# Editing a minibinder for a BclA C-terminal domain

The surface this minibinder covers is made mostly of β-strands, with a few loops at its margins. It mixes nonpolar side chains such as leucine, isoleucine and alanine with serine, threonine and arginine. It belongs to a BclA C-terminal domain-containing protein from *Anaerotruncus*, and the sequence used here may be just one domain of that protein.

Target sequence: MGAMGPTGPRGETGPAGLAAASFYTAGRQVLQPNSVLPLAQASPCNAGGFLLEDGWVTVPAGGLYLISHRVVLAPGFSGVFVLRSEKGADTAGHASFGRAADGEAAPCAGTGIARLAAGDRLCLFRAAQGDLTPVETLDAVDRMAAVSIQLTLVRLADE

Starting binder, 67 residues: MEEEEAAFEFDFSIPAEKEEEGRKEAEELIEELKPKLSKRGFELRVYYYKLPGYVVIEVEIVPKKSS

The two are predicted to dock like this:
């Protein structure tokens, strides 16, 4: 992490009042056991004041959110991924489990609704308990880097 | 003829052995979301496809056309 510049604008909603964001990482990632997943890029469509820092997303306002993640496993890997909330929001329903067969990549997605407090921070986390082996994500599709980790949040209703 | 690109996407990955129940749960959520997003100027496009061992439902959130 180098020097940080000013943070981006806050508080604005996108067209028609939709506050939403998608954050992602492309290409092969090596995911260590019990670690926060990397999110490195922000969709240009993001609006509403969501912030990203070191894999954690700050939610700008309290409310009911649609939250969805996807991790694309490289062939031969398995993983369990959970959504964690710094303020303890109930995100248990957003856990995902995936198993990729040899020779086949596999998606691993968790999608659901959760109530979040303003200023809460969320991350994707690889829950490995006692499994100490790294898990790899898919590197590419048709020579283009795959979007192998993605987290999307959409505010459905205010508090 | 050209549609606007999706502003956001989300997915359901349903193990093949749970296809019927998982698809039903995903579709129920999708139908719940449609009116909420429609009020905000968005519609949902839903695509179904299969991968080895999985059924995938991909949902795109797309701005409605201006009228």
């Amino acid at each position: 992490m180098g020097a940080m510049g000013p943070t981006g604008p806050r508080g604005e909603t996108g067209p028609a009042g939709l506050a939403a964001a998608s954050f992602y990482t492309a290409g092969r990632q090596v995911l260590q056991p019990n670690s926060v997943l990397p999110l490195a890029q922000a969709s240009p469509c993001n609006a509403g004041g969501f912030l990203l820092e070191d894999g954690w997303v700050t939610v700008p306002a309290g409310g009911l959110y649609l939250i969805s993640h996807r991790v694309v496993l490289a062939p031969g890997f398995s993983g369990v991924f959970v959504l964690r909330s710094e303020k303890g929001a109930d995100t248990a329903g957003h856990a995902s489990f995936g198993r990729a067969a040899d020779g086949e990549a596999a998606p691993c997605a968790g999608t659901g609704i959760a109530r979040l407090a303003a200023g809460d921070r969320l991350c994707l986390f690889r829950a490995a308990q006692g499994d100490l082996t790294p898990v790899e994500t898919l590197d590419a599709v048709d020579r283009m880097a795959a979007v192998s980790i993605q987290l999307t949040l959409v505010r459905l209703a205010d508090e | 003829m050209e549609e606007e690109e999706a502003a956001f996407e989300f997915d359901f990955s349903i193990p093949a052995e749970k296809e019927e129940e998982g698809r039903k749960e995903a579709e129920e959520l999708i139908e719940e979301l449609k009116p909420k997003l429609s009020k905000r100027g968005f519609e949902l496009r839903v695509y179904y496809y299969k991968l080895p061992g999985y059924v995938v439902i991909e949902v795109e959130i797309v701005p409605k056309k201006s009228s």

All structures and outcomes here are computed predictions, untested in the lab. Each step edits the parent sequence, meaning the best design so far, and its edits carry forward only if predicted binding improves.

## Step 1: A7K and L29A

Together, A7K and L29A are predicted to strongly destabilize the complex. In the parent, A7 on the binder's first strand grazes target C45, while L29 on its helix rests against target I113. The variant cannot be placed reliably. Shortening the leucine may remove useful nonpolar contact, but the new lysine could also be responsible.

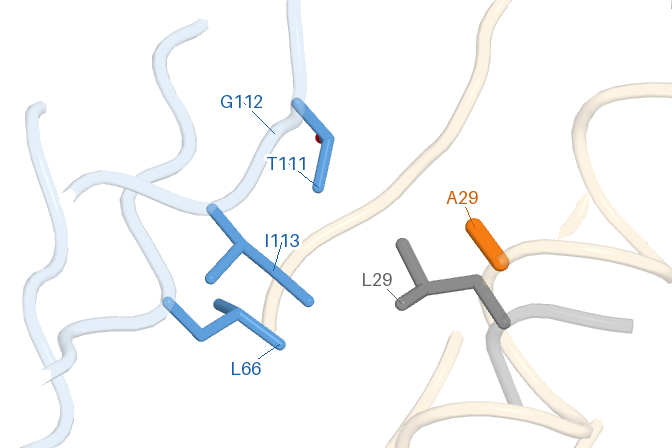
L29A near target L66, T111, G112 and I113, with the old side chain gray, the new one orange and target residues blue. Each close-up shows one of several predicted models, with close polar atoms joined by dashes; the description keeps to bonds found in a majority of the models.

## Step 2: D11F

With D11F, predicted binding is improved, and the edit joins the parent sequence. The aspartate, on the first strand, forms a salt bridge with target R70 and a backbone hydrogen bond to target T111. Phenylalanine keeps that hydrogen bond, adds another to target S68 and lies against R70. An aromatic face can interact favorably with arginine's flat, charged group, which may outweigh the lost salt bridge.

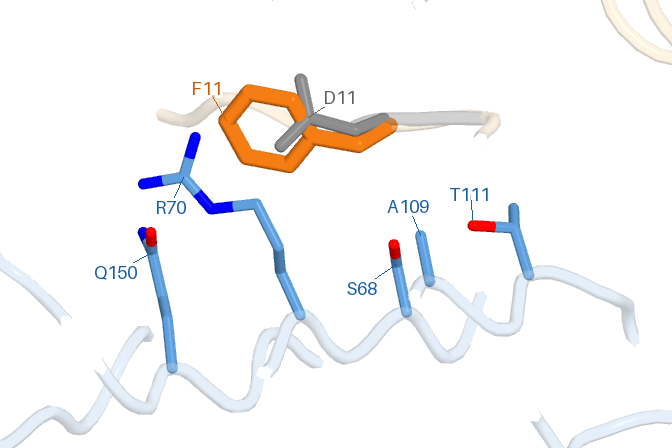
D11F with target S68, R70, A109, T111 and Q150.

## Step 3: E9L

E9L sharply reduces predicted binding. This first-strand glutamate only brushes target T152, whereas leucine makes a backbone hydrogen bond to it. The contacts do not explain the loss.

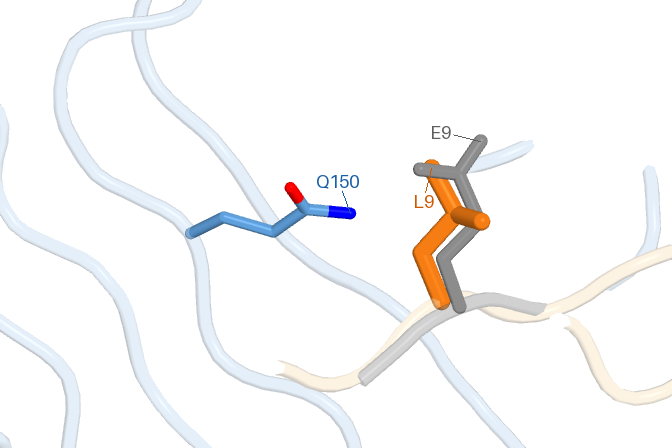
E9L beside target Q150.

## Step 4: F11R, L29A and F42K

Combining F11R, L29A and F42K is predicted to destabilize the complex severely. The binder sits differently, with position 11 leaving target S68, R70 and T111 for glancing contact with N34, A128 and Q129. Binder positions 29 and 42 lose their respective partners, target I113 and L18. Three hydrophobic side chains change at once, so their effects cannot be separated.

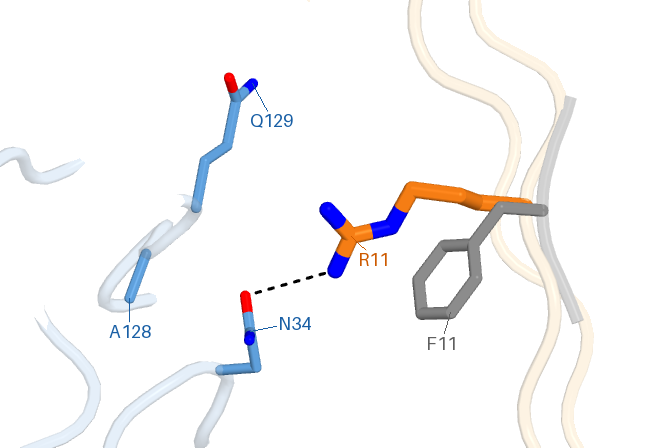
F11R near target N34, A128 and Q129, with the old binder laid onto the new pose.

## Step 5: F8L and R40E

Predicted binding is greatly reduced by F8L with R40E. On the first strand, F8 nestles among target L18, A20, A21, S22, C45, N46 and T152; leucine no longer reaches L18, N46 or T152. On the helix, R40 skims target A16 to L18, L156 and A157, while glutamate settles against G17. The binder shifts, and its F10 and L33 lose contacts too, suggesting that the disruption spreads beyond the edited sites.

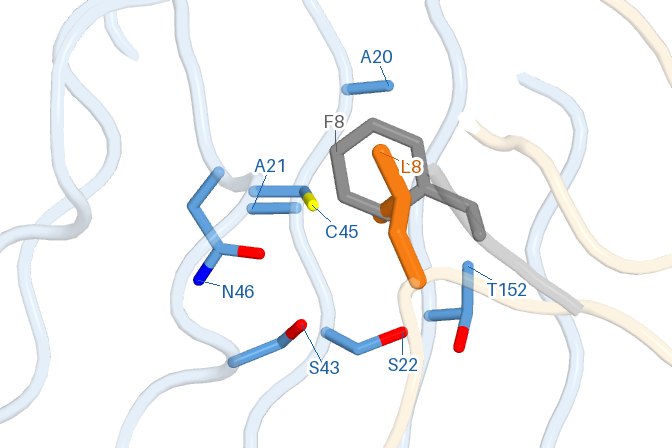
F8L among target A20, A21, S22, C45, N46 and T152.

## Step 6: F12N and L33M

The pair F12N and L33M lowers predicted binding steeply. In the parent, first-strand F12 meets target T111, and helix residue L33 meets target L66 and L156. No dependable arrangement emerges for the variant. Either the polar asparagine or the more flexible methionine might loosen this packing.

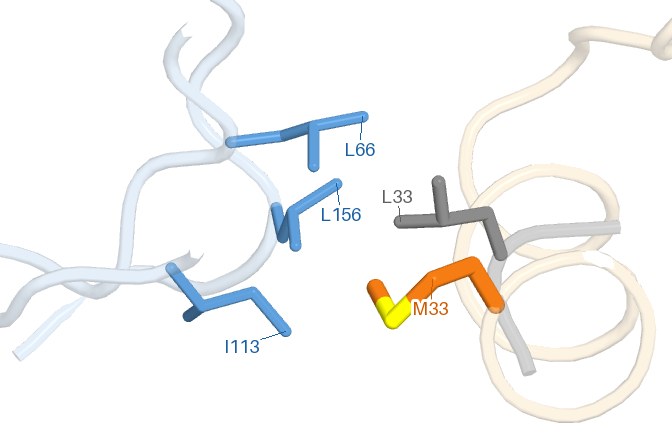
L33M with target L66, I113 and L156.

## Step 7: F10P

F10P is predicted to destabilize the complex greatly. The phenylalanine covers target L66, S68 and T111, and with proline the binder's placement becomes uncertain. Proline removes both the aromatic ring and a backbone NH, so it probably disturbs the first strand as well as its packing.

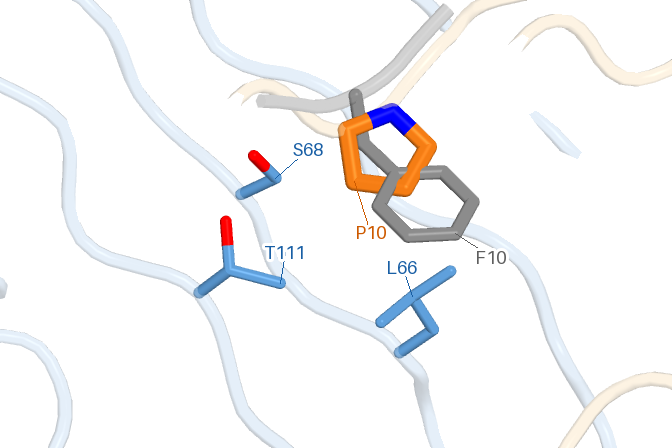
F10P near target L66, S68 and T111, with the variant laid onto the earlier pose.

## Step 8: S13M

After S13M, predicted binding is much reduced. The first-strand serine hydrogen-bonds to the backbone of target P107, whereas methionine leans on target A109. The binder shifts, separating its P52 from target E104 and breaking the bond from its Y54 to target R99. There may be too little room for a long side chain.

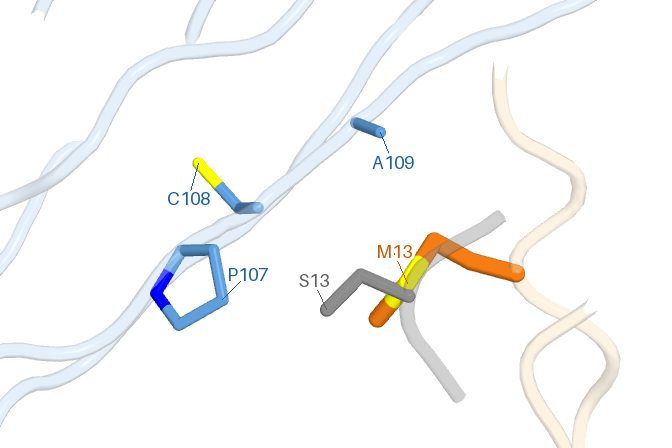
S13M beside target P107, C108 and A109.

## Step 9: L29Y

L29Y brings a large drop in predicted binding. Leucine sits against target I113, but the tyrosine variant has no trustworthy placement. Its larger, hydroxyl-tipped ring may fit poorly between helix and target.

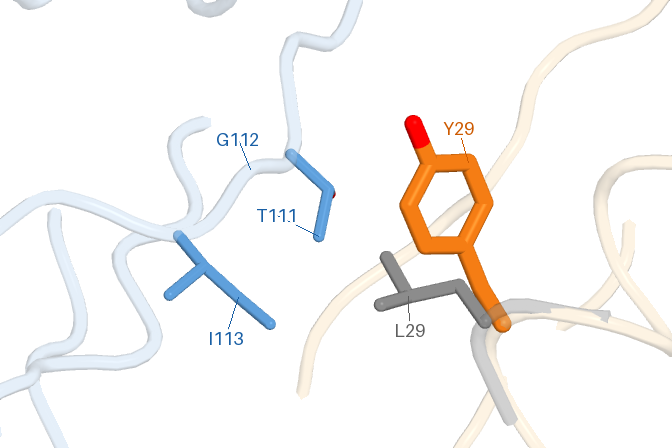
L29Y near target T111, G112 and I113.

## Step 10: F11L

The edit F11L is predicted to destabilize the complex substantially. Phenylalanine lies against target R70 and makes backbone bonds to S68 and T111; with leucine, the complex cannot be modelled confidently. Hydrophobicity alone seems insufficient here, which supports a role for the ring.

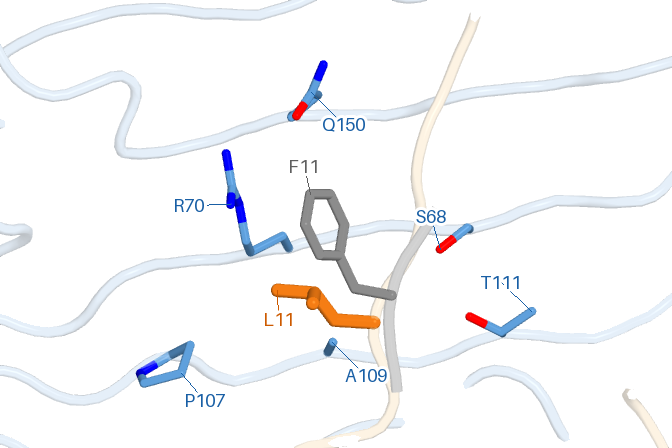
F11L with target S68, R70, P107, A109, T111 and Q150.

## Step 11: Y54E

Predicted binding is heavily reduced with Y54E. From the third strand, tyrosine hydrogen-bonds to the backbone of target R99 and rests on A106. Glutamate merely grazes target P107. A new contact between binder F42 and target P15 apparently cannot replace what the ring and hydroxyl provide.

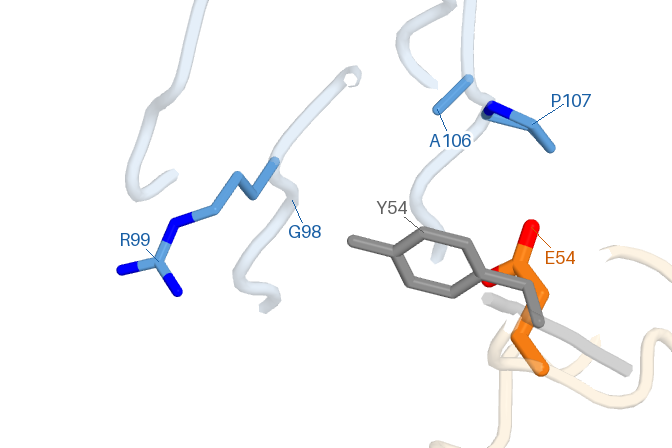
Y54E near target G98, R99, A106 and P107.

## Step 12: F8H and F42Y

F8H and F42Y together are predicted to stabilize the complex, and both are kept. Histidine retains contact with target A20, A21, C45 and N46, gives up L18 and T152, and forms a hydrogen bond to S22. On the second strand, Y42 loses the phenylalanine's consistent contact with target L18. A polar ring may suit the partly polar site around S22, though neither edit is tested alone.

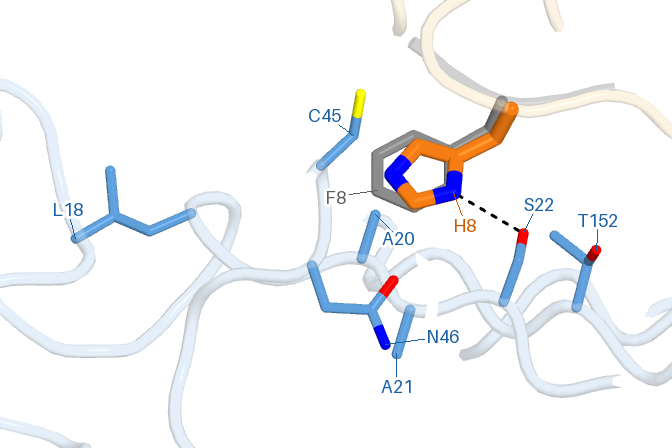
F8H among target L18, A20, A21, S22, C45, N46 and T152.

## Step 13: E4K, S13A and E60F

Predicted binding is improved by E4K, S13A and E60F, so all three enter the parent sequence. Serine's hydrogen bond to target P107 and contacts with C108 and A109 give way to alanine simply touching P107. Binder positions 4, in a loop, and 60, on the third strand, have no lasting target contact before or after. The source of the gain is unclear from these contacts.

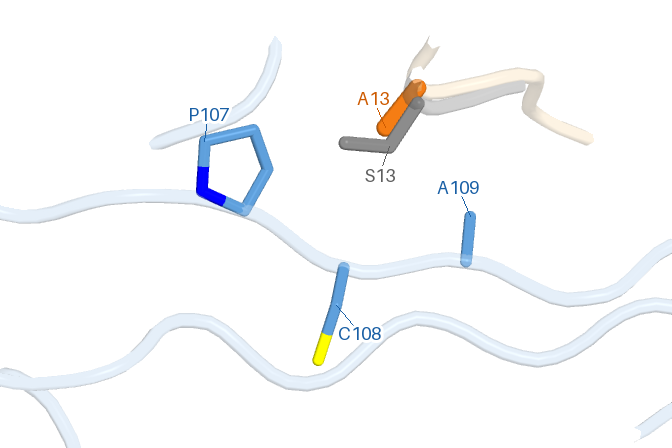
S13A beside target P107, C108 and A109.

## Step 14: F12L and E32A

Pairing F12L with E32A is predicted to destabilize the complex badly. In the parent, F12 lies against target T111 and helix residue E32 brushes target I113; the variant's position is unresolved. As in step 6, losing the F12 ring is a plausible cause, but a second edit clouds the comparison.

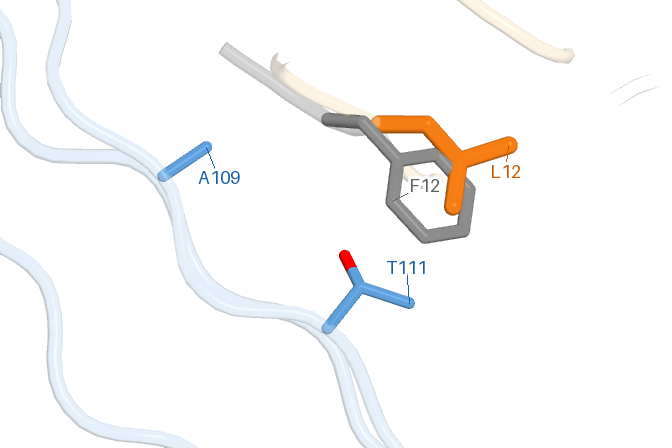
F12L with target A109 and T111.

## Step 15: E9L

On the updated parent, E9L reduces predicted binding drastically. Glutamate now makes a backbone hydrogen bond to target T152, while the leucine variant finds no convincing placement. Leucine can make that same bond, as step 3 shows, so the problem probably lies with its side chain.

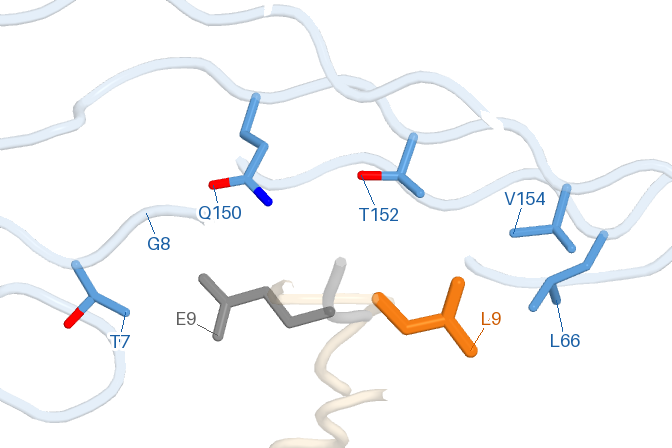
E9L near target L66, Q150, T152 and V154, with the variant laid onto the earlier pose.

## Step 16: F11S and A13M

With F11S and A13M, predicted binding falls far below the parent's. Serine keeps the backbone bond to target T111 but loses S68 and R70, and R70 forms a salt bridge with binder E9. Methionine extends from target P107 across C108 and A109. Binder K36 loses target L156, and binder P52 and Y54 lose the same interactions as in step 8, again suggesting crowding at position 13.

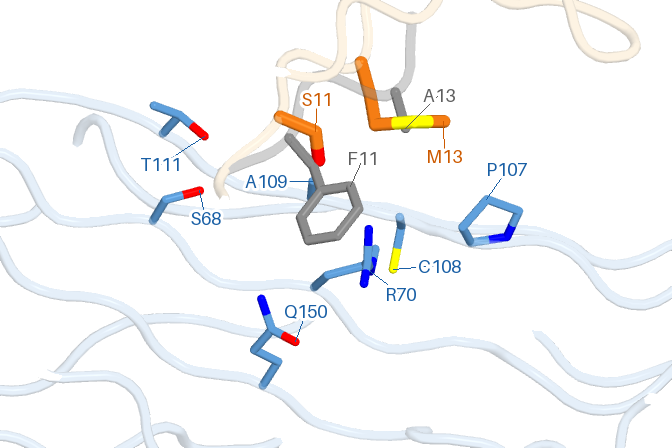
F11S and A13M with target S68, R70, P107, C108, A109 and T111.

## Step 17: E9S and F11E

E9S plus F11E is predicted to destabilize the complex. Serine keeps the backbone bond to target T152 and adds one to Q150. Glutamate lies along target R70 in a salt bridge, retaining the bond to T111 but not S68. Binder F10 also gains contact with target T111. As in step 2, a ring seems preferable to an acid beside R70, although E9S may contribute.

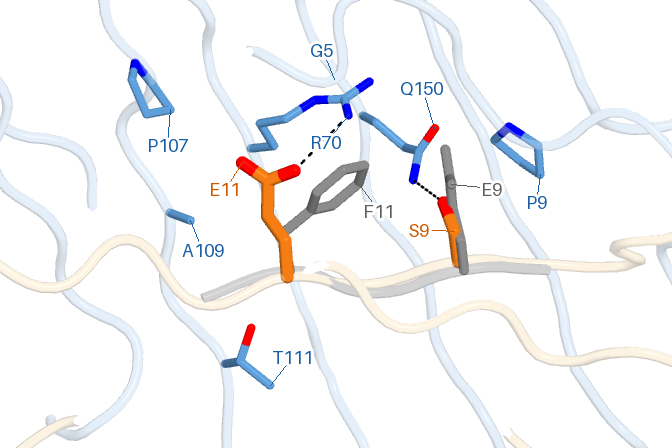
F11E and E9S near target R70, A109, T111 and Q150.

## Step 18: P52G

P52G improves predicted binding and is kept. In this binder loop, proline rests against target E104, whereas glycine makes a backbone hydrogen bond to it. Glycine's flexibility and available NH may be what permit that bond.

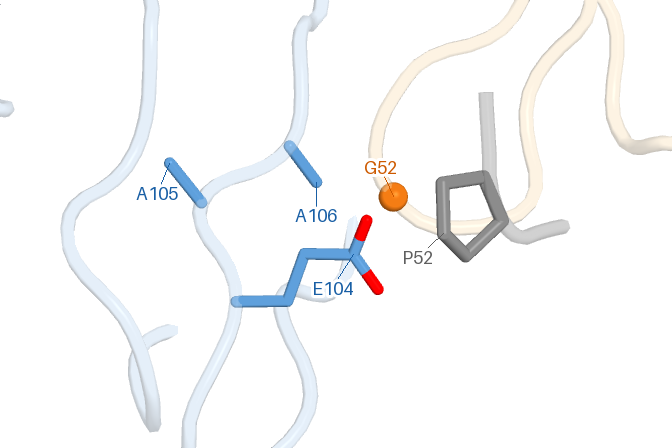
P52G beside target E104, A105 and A106.

## The final design

The best design comes from step 18 and carries E4K, F8H, D11F, S13A, F42Y, P52G and E60F. Its predicted binding is greatly improved over the start, and its interface is modelled with confidence.

Final sequence: MEEKEAAHEFFFAIPAEKEEEGRKEAEELIEELKPKLSKRGYELRVYYYKLGGYVVIEVFIVPKKSS

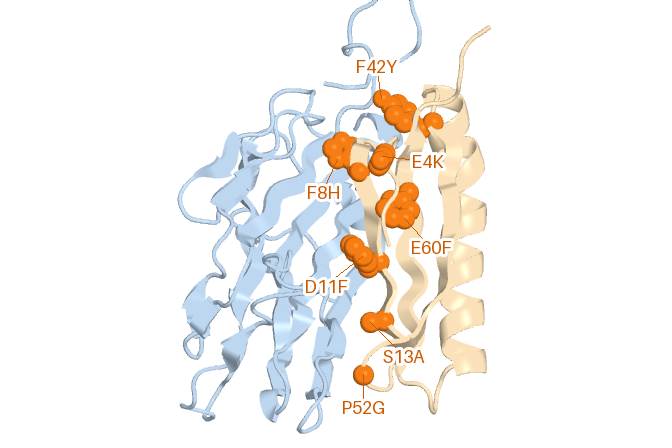
The final complex, with the target pale blue, the binder pale orange and side chains that differ from the start as orange spheres.

## What this target wants

The predictions favor an interface built on binder positions 7 to 13, a strand with backbone hydrogen bonds to target S68, T111 and T152. The clearest preference is phenylalanine at 11, against target R70. Glutamate fares much better than leucine at 9, and ends up hydrogen-bonded to target Q150. Position 13 appears to need a small side chain beside target P107. The best design also has rings at 8, 10 and 12, meeting target S22, L66 and T111 respectively, though the evidence there comes from combined edits or proline.

Around that strand, the models favor keeping binder L29 and L33 against the nonpolar patch of target I113, L66 and L156. They also favor glycine at 52 for its backbone bond to target E104, and tyrosine at 54 to reach target R99 and A106.

The edits they disfavor are proline at 10, leucine at 9 or 11, methionine at 13, tyrosine at 29 and glutamate at 54.